Interviewer: The starting design is a 65-residue minibinder: MSDKEEKKELAKELVEVIKAAIEVFAARGKSSPSPSPFGSAWDRAVVEALIDRLERILRRLRRRR

Its target is an AlwI family type II restriction endonuclease from Streptococcus alactolyticus, possibly a single domain: MPISTAGGGKSDIIGDYGKFNIGIEVTLSTGQKQFEMEGEPVSRHIGEMQVEKPTFGIFIADSLNETVINHFYTLSHQKSKIYNGTVDIIPMDTRTFIEFFKQATCKNIEPEELYSIHEHSILVSKQMLIEDKTEEDWHNSVIQKVFEIVG

Predicted starting complex, target first:
Amino acid sequence: MPISTAGGGKSDIIGDYGKFNIGIEVTLSTGQKQFEMEGEPVSRHIGEMQVEKPTFGIFIADSLNETVINHFYTLSHQKSKIYNGTVDIIPMDTRTFIEFFKQATCKNIEPEELYSIHEHSILVSKQMLIEDKTEEDWHNSVIQKVFEIVG
Amino acid sequence: MSDKEEKKELAKELVEVIKAAIEVFAARGKSSPSPSPFGSAWDRAVVEALIDRLERILRRLRRRR
Repeated sequence: MPISTAGGGKSDIIGDYGKFNIGIEVTLSTGQKQFEMEGEPVSRHIGEMQVEKPTFGIFIADSLNETVINHFYTLSHQKSKIYNGTVDIIPMDTRTFIEFFKQATCKNIEPEELYSIHEHSILVSKQMLIEDKTEEDWHNSVIQKVFEIVG
Repeated sequence: MSDKEEKKELAKELVEVIKAAIEVFAARGKSSPSPSPFGSAWDRAVVEALIDRLERILRRLRRRR
């Protein structure tokens, strides 16, 4: 699968794990521009990829905008006919990513364990919606799952 | 160099190093079965160098509070 670029001319990173892909976007944008220039476009990119092969995304930013987190939360429990399912993109700030990377390098993580983060995200998103909880509740639960895998 | 310019350069460096780290991590999904992407001393040294660089960049960014 070729690596493709969205917006600003920087390469997306695509991890090919055989049965699924992980699409990763790293940005320095903040505020409303983070949503408009990066968050919304990355959602379309992941959605297009998942039509061809199961795919979920990771959105890494130095400071996560609340609108972006809410956007990804909403997408994770809204089915799209165009993208043949829900679109799942896990927001992560750079500090969280670095800590995950440090711990992940000490473990032998199987692709199925990475995919379980996506499965947890989708499950919890539906549960949080039913329980009238917030995007912050979803985000915290998903990050907790990320660290359970390396932990 | 002004504080603003220094932060921009550090942020660019941070993004580049994060991308390098992700590429190291992503290589695990592309190769035939190996004992571990992190099982050899060489692979570990590369990973530790990346972590050290990331932490140095973050410390410099944080001095600005």

How does the binder sit?

Designer: All structures and outcomes here are computed, not measured in an assay. The binder's first helix lays Val15, Ile18 and Ile22 across a hydrophobic patch including the target's Ile13, Ile24, Val26 and Phe97. Its second helix sets Val47, Ile51 and Leu54 against the target helix bearing Ile98, Phe101 and Thr105.

Interviewer: The first step puts valine in place of the binder's Ile51, which touches target Phe101 and Lys102. What happens to the bound state?

Designer: Its predicted stability is about the same, so Ile51 stays. The pose is too uncertain to say what valine touches.

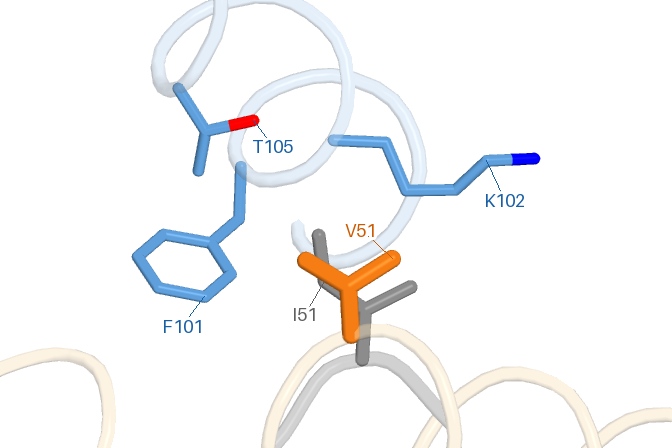
Valine (new, orange) in place of Ile51 (old, gray), with target Phe101, Lys102 and Thr105 in blue. Each close-up shows one of several predicted models, with close polar atoms joined by dashes; some don't hold up in repeat predictions, and the text doesn't count them.

Interviewer: Next is glutamine in place of Arg44, a second-helix residue with no consistent target partner. Does binding improve?

Designer: No, predicted binding is on a par, and Arg44 stays. Glutamine only grazes target Thr105, so neither side chain seems to contribute much in this pose.

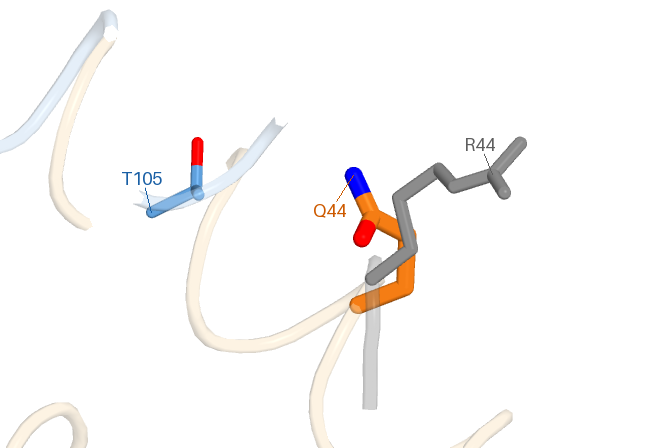
Glutamine in place of Arg44, with target Thr105.

Interviewer: In the first helix, take glutamate in place of Ala26 and methionine in place of Arg28. Alanine brushes target Gly15 and Tyr17, and arginine brushes target Lys107 and Asn108. Does affinity improve?

Designer: Yes, predicted affinity improves, and this becomes the working design. Glutamate rests against target Gly15 and Tyr17 and hydrogen-bonds to the Asp16 backbone, while methionine meets target Thr105, Asn108 and Ile109. The pose also shifts, bringing binder Val24 onto target Phe101. Turning glancing contacts into firm ones probably helps, though the credit can't be divided.

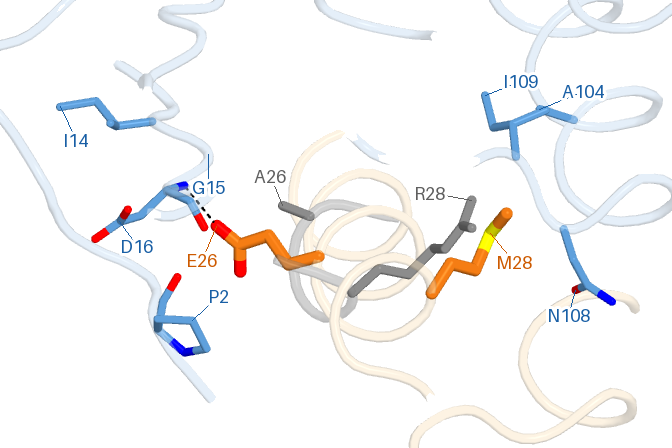
Glutamate and methionine in place of Ala26 and Arg28, with target Gly15, Asp16, Asn108 and Ile109.

Interviewer: Now phenylalanine in place of Ile22, which lies against target Ile13 and Ile24. Stronger binder, weaker binder or no change?

Designer: A stronger binder, as modelled, and the swap is kept. The ring retains target Ile24 and reaches Ile58 and Phe97. It likely fills the hydrophobic space between the target's strands and helix more completely.

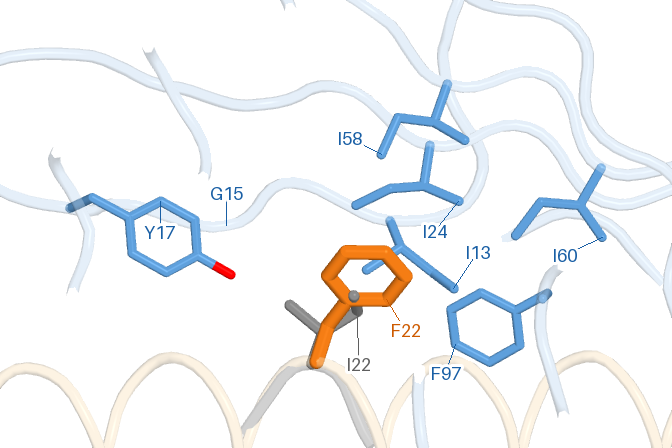
Phenylalanine in place of Ile22, with target Ile13, Ile24, Ile58 and Phe97.

Interviewer: Glutamine in place of Arg44 returns, with the arginine now hydrogen-bonding to target Thr105, including its backbone. Better or worse than the working design?

Designer: Binding is predicted to be worse, so arginine stays. Glutamine finds no lasting contact. The same swap probably costs something now because the shifted pose gives arginine bonds to lose.

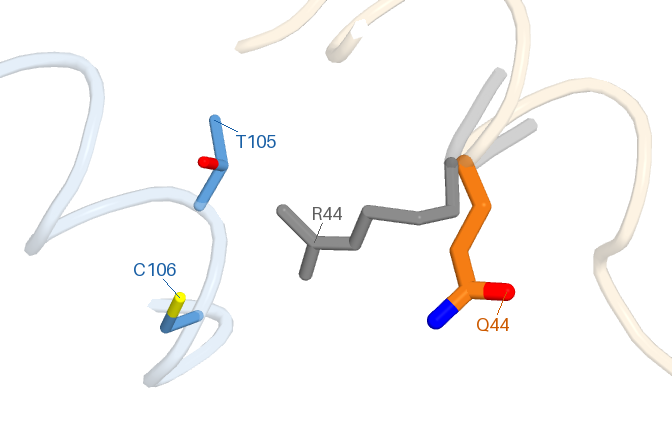
Glutamine in place of Arg44, with target Thr105 and Cys106.

Interviewer: Consider leucine in place of both Val24 and Phe25, plus arginine in place of loop residue Trp42. Valine touches target Phe101, phenylalanine touches target Tyr17, Phe100, Phe101 and Ala104, and tryptophan skims target Asn108. Is the binder less effective?

Designer: Yes, less effective in the prediction, and all are dropped. Leu24 scarcely reaches target Phe101, Leu25 loses target Tyr17 and Phe100, and Arg42 has no regular partner. Looser packing may be responsible, but no swap is isolated.

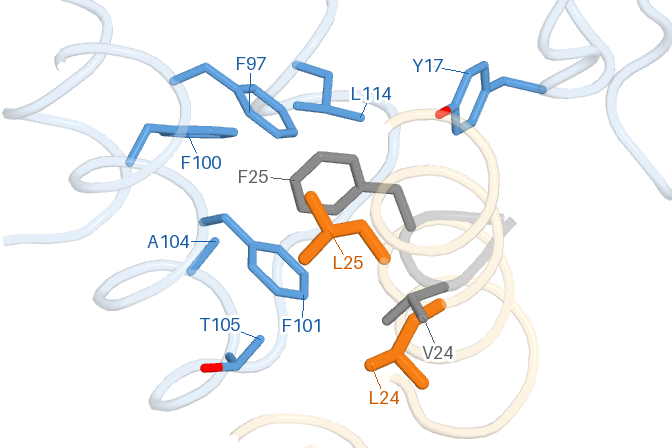
Leucines in place of Val24 and Phe25, with target Tyr17, Phe100, Phe101 and Ala104.

Interviewer: The second helix gets isoleucine in place of Val47, which contacts target Phe101 and Thr105, and arginine in place of Glu55, which forms a salt bridge with target Lys102. How does the bound state respond?

Designer: It is predicted to be greatly destabilised, so neither is kept. Isoleucine holds the same partners, but arginine puts a positive charge beside the positive lysine. Repulsion is a plausible cause, although isoleucine's extra bulk could contribute.

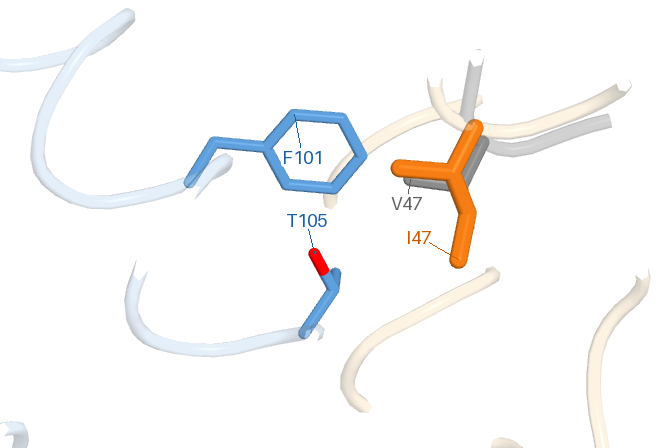
Isoleucine in place of Val47, with target Phe101 and Thr105.

Interviewer: Does binding improve with lysine in place of Glu26, which touches target Tyr17 and bonds to the Asp16 backbone?

Designer: No, computed binding is comparable, and glutamate remains. Lysine keeps the tyrosine contact without the hydrogen bond, while the backbone of binder Phe22 gains a bond to that tyrosine. These may offset each other, and negative charge seems dispensable here.

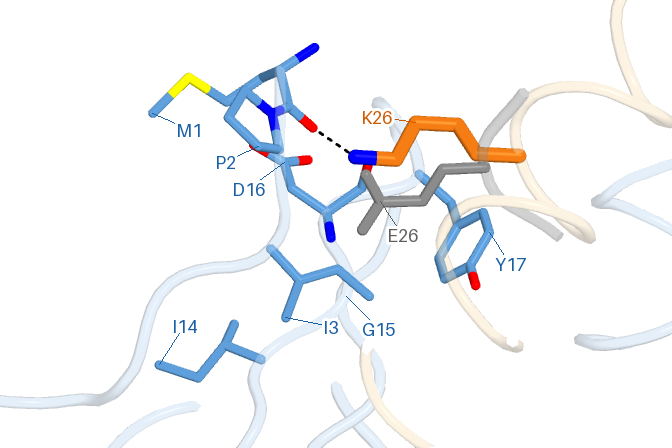
Lysine in place of Glu26, with target Gly15, Asp16 and Tyr17.

Interviewer: What about serine in place of Gly29, a first-helix residue just within reach of target Pro111? Does affinity rise?

Designer: No, predicted affinity drops, so glycine stays. Serine settles against target Tyr17 and Pro111, but binder Arg44 loses its bond to the target's Thr105 backbone. That loss may outweigh the local gain.

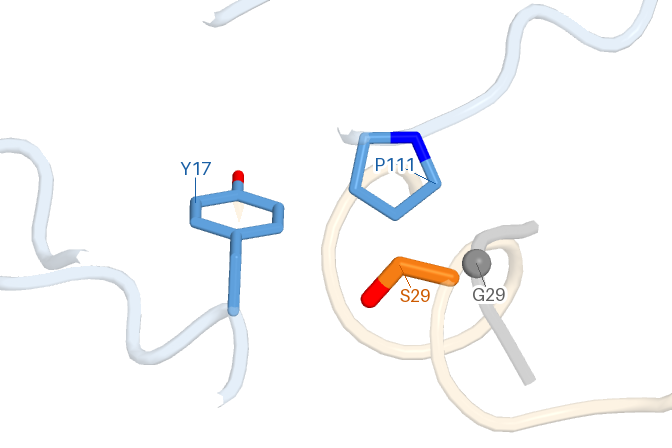
Serine in place of Gly29, with target Tyr17 and Pro111.

Interviewer: This step combines histidine in place of Val15, leucine in place of Phe25 and serine in place of Gly29. Valine contacts target Ile3 and Val26, phenylalanine meets target Tyr17, Phe100, Phe101 and Ala104, and glycine grazes target Pro111. Stronger, weaker or unchanged?

Designer: Stronger, by prediction, and all three join the working design. Histidine lies against target Lys10, Ser11 and Ile13 and hydrogen-bonds to the Ser11 backbone. Leucine keeps target Phe101 and Ala104, and serine meets target Tyr17 and Pro111. Both appear in earlier setbacks, which suggests that histidine's polar ring suits this target loop, but it is never tested alone.

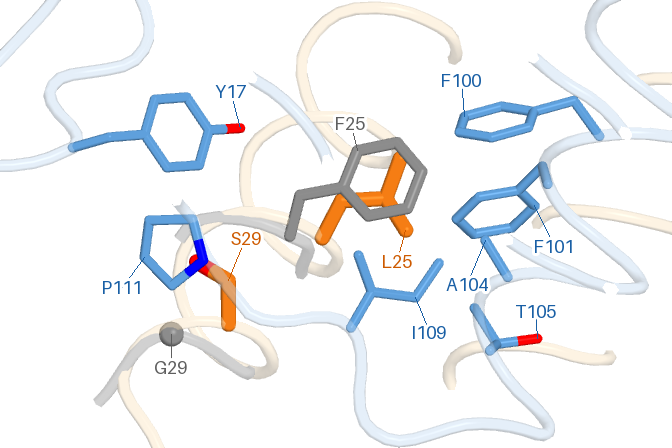
Leucine and serine in place of Phe25 and Gly29, with target Tyr17, Phe101, Ala104 and Pro111.

Interviewer: Would proline in place of Ile51, still against target Phe101 and Lys102, bind better or worse?

Designer: Worse, in the model, and it is set aside. Proline touches the same residues, but binder Leu58 loses target Arg95 and Ile98. Lacking a backbone amide hydrogen, proline probably distorts the second helix.

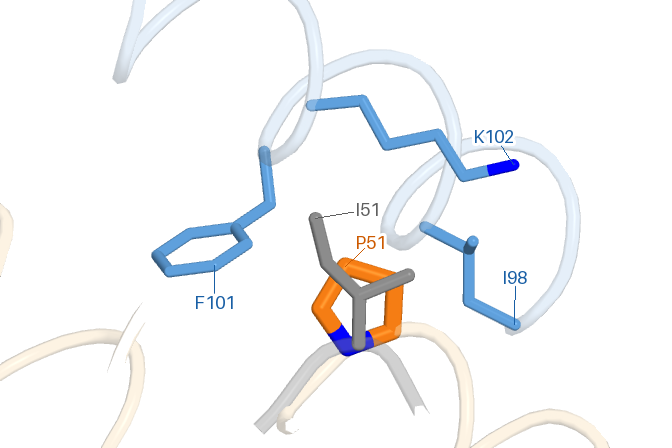
Proline in place of Ile51, with target Ile98, Phe101 and Lys102.

Interviewer: Then comes methionine in place of Ala21, which contacts target Phe97 and Phe101 from the first helix. Is that less effective?

Designer: No, it is predicted to bind more effectively, and it is carried forward. Methionine meets the same rings, and its long, flexible side chain likely fills the space beside them better. Elsewhere, binder Arg62 and Arg65 gain salt bridges to target Asp62, while binder Glu55 loses its bridge to target Lys102.

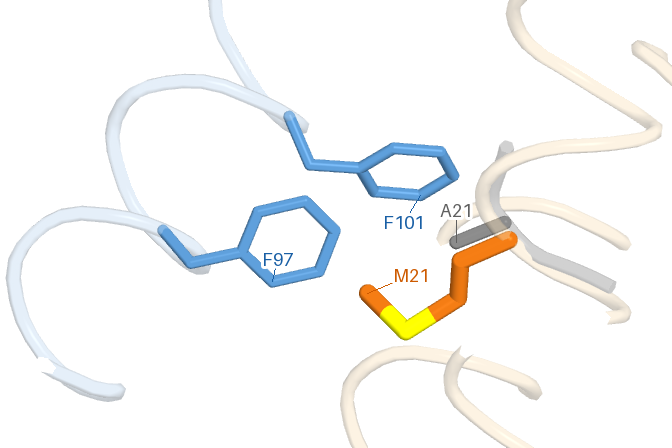
Methionine in place of Ala21, with target Phe97 and Phe101.

Interviewer: How does lysine in place of Ile51, the neighbour of target Phe101 and Lys102, affect the bound state?

Designer: The modelled bound state is severely destabilised, so isoleucine stays. Lysine leaves both partners and touches target Ile98 instead. A positive charge probably fits poorly on this largely hydrophobic surface beside another lysine.

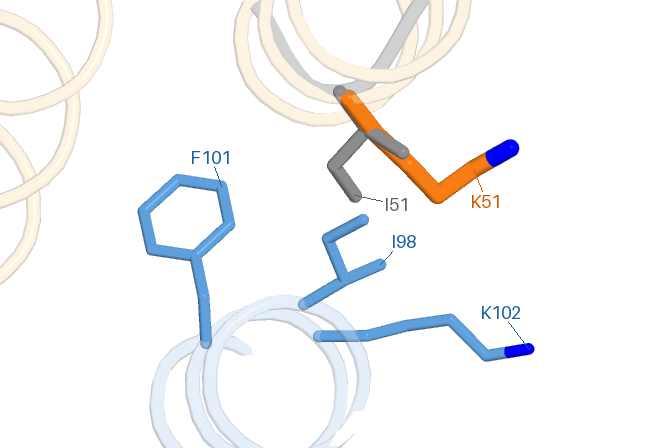
Lysine in place of Ile51, with target Ile98, Phe101 and Lys102.

Interviewer: Take arginine in place of Lys19, which touches target Ile13, with glutamine in place of Arg44, which hydrogen-bonds to target Thr105. Is binding improved?

Designer: No, expected binding is level, and neither is adopted. Arg19 keeps target Ile13 and bonds to target Ser11 and the Asp12 backbone, while Gln44 has no stable partner. Gain and loss may cancel.

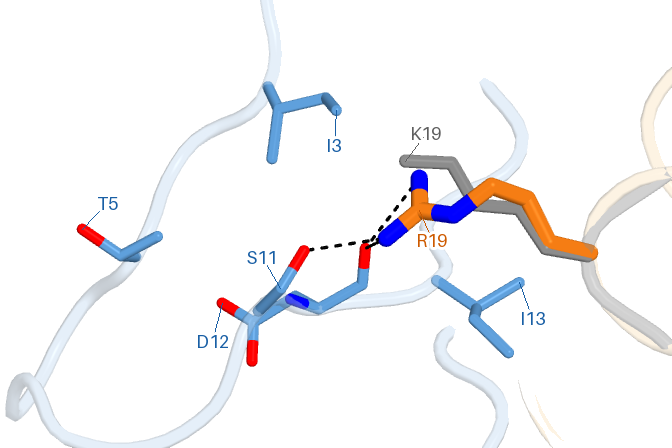
Arginine in place of Lys19, with target Ser11, Asp12 and Ile13.

Interviewer: Does affinity improve with arginine in place of Ser40, a binder loop residue without a settled target contact?

Designer: No, predicted affinity is steady, and serine remains. Arginine finds no lasting partner either, which probably explains the indifference.

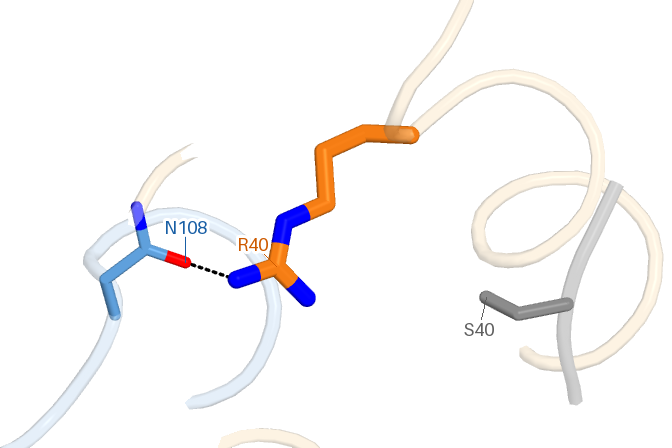
Arginine in place of Ser40, with target Asn108 and the old binder overlaid on the new pose.

Interviewer: Next are arginine in place of Lys19, glycine in place of Ser32 and valine in place of Ile51. Lysine touches target Ile13, the loop serine has no fixed partner, and isoleucine touches target Phe101 and Lys102. Stronger, weaker or no change?

Designer: No real change is predicted, so the working design stands. Arginine adds a bond to the target's Asp12 backbone, glycine brushes target Asn108, and valine preserves isoleucine's contacts. The contacts don't explain why the added bond brings no benefit.

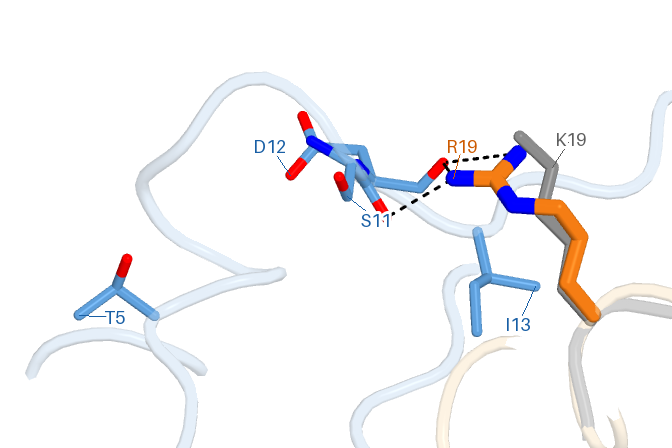
Arginine in place of Lys19, with target Thr5, Ser11, Asp12 and Ile13.

Interviewer: Now aspartate in place of Lys19, leucine in place of Phe22 and phenylalanine in place of Leu25. On the target, Lys19 meets Ile13, Phe22 meets Ile24, Ile58, Ile60 and Phe97, and Leu25 meets Ala104. Better or worse?

Designer: Predicted binding is far worse, and none is kept. Aspartate retains target Ile13, and Phe25 adds target Phe97, Phe100 and Phe101. Leu22, however, trades target Ile58, Ile60 and Phe97 for Ile13, Ile14 and Gly15. Vacating that pocket is a likely cost, though the other swaps may share the blame.

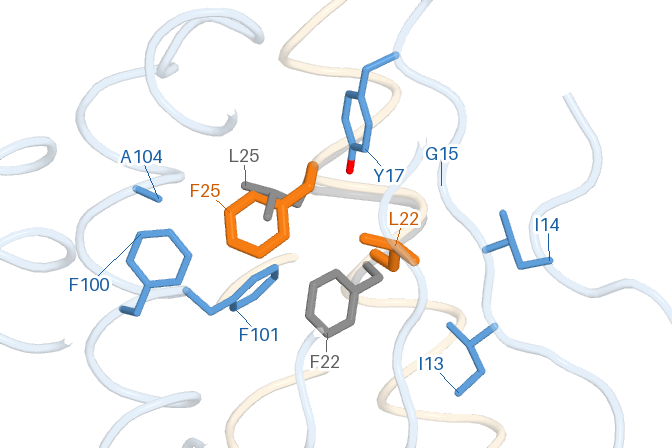
Leucine and phenylalanine in place of Phe22 and Leu25, with target Ile13, Gly15, Phe100 and Phe101.

Interviewer: Consider phenylalanine in place of both Leu25 and Leu58, with glutamine in place of Glu26. Leu25 touches target Ala104, Leu58 touches target Asp62 and Thr94, and Glu26 engages target Gly15, Asp16 and Tyr17. Is the binder less effective?

Designer: Yes, much less effective as computed, so all are discarded. Gln26 and Phe58 keep their predecessors' contacts. Phe25 adds target Phe101, Ile109 and Leu114, while binder Val24 loses target Phe101. Crowding is possible, but the contacts don't account for so large a drop.

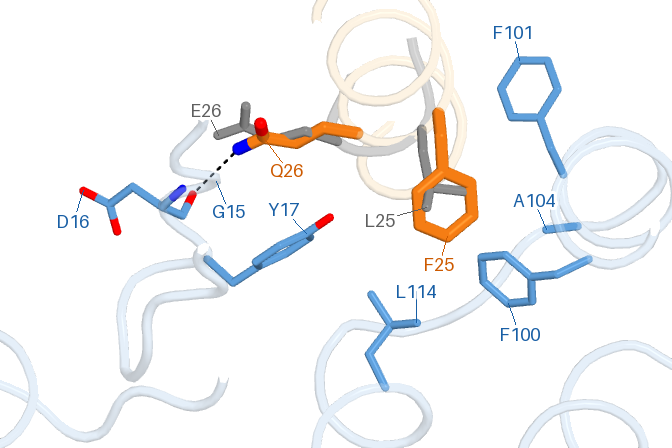
Phenylalanine and glutamine in place of Leu25 and Glu26, with target Asp16, Tyr17, Phe101 and Leu114.

Interviewer: Which design comes out best overall?

Designer: The one carrying His15, Met21, Phe22, Leu25, Glu26, Met28 and Ser29. It has a confidently modelled interface and is predicted to bind far better than the start: MSDKEEKKELAKELHEVIKAMFEVLEAMSKSSPSPSPFGSAWDRAVVEALIDRLERILRRLRRRR

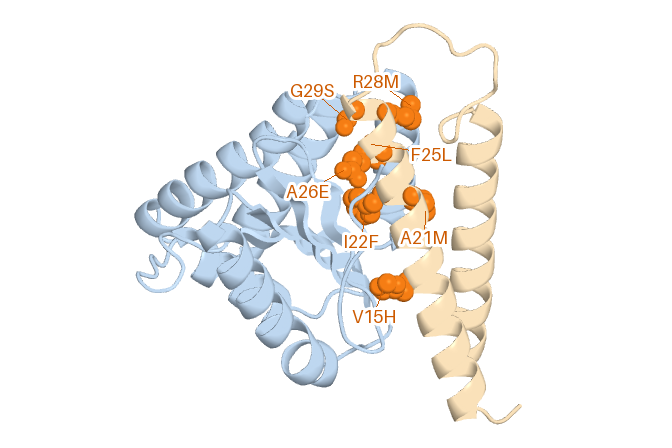
The final complex, with the target pale blue, the binder pale orange and side chains changed from the start as orange spheres.

Interviewer: What does this target want from a binder?

Designer: The predictions favor a well-filled hydrophobic centre, most clearly an aromatic ring at binder position 22, among target Ile24, Ile58, Ile60 and Phe97, and methionine at 21, against target Phe97 and Phe101. Around it, they favor hydrogen bonds to the target's backbone, from His15 to target Ser11 and from Glu26 to target Asp16, although both arrive with other swaps and lysine also serves at 26.

On the binder's second helix, they favor a branched hydrophobic residue at 51 and arginine at 44 when it reaches target Thr105. Binder loop positions 32 and 40 seem to matter little. The predictions argue against proline or lysine at 51 and, more tentatively because the swaps are combined, against positive charge at 55, a smaller residue at 22, or added bulk at 25 and 58 together.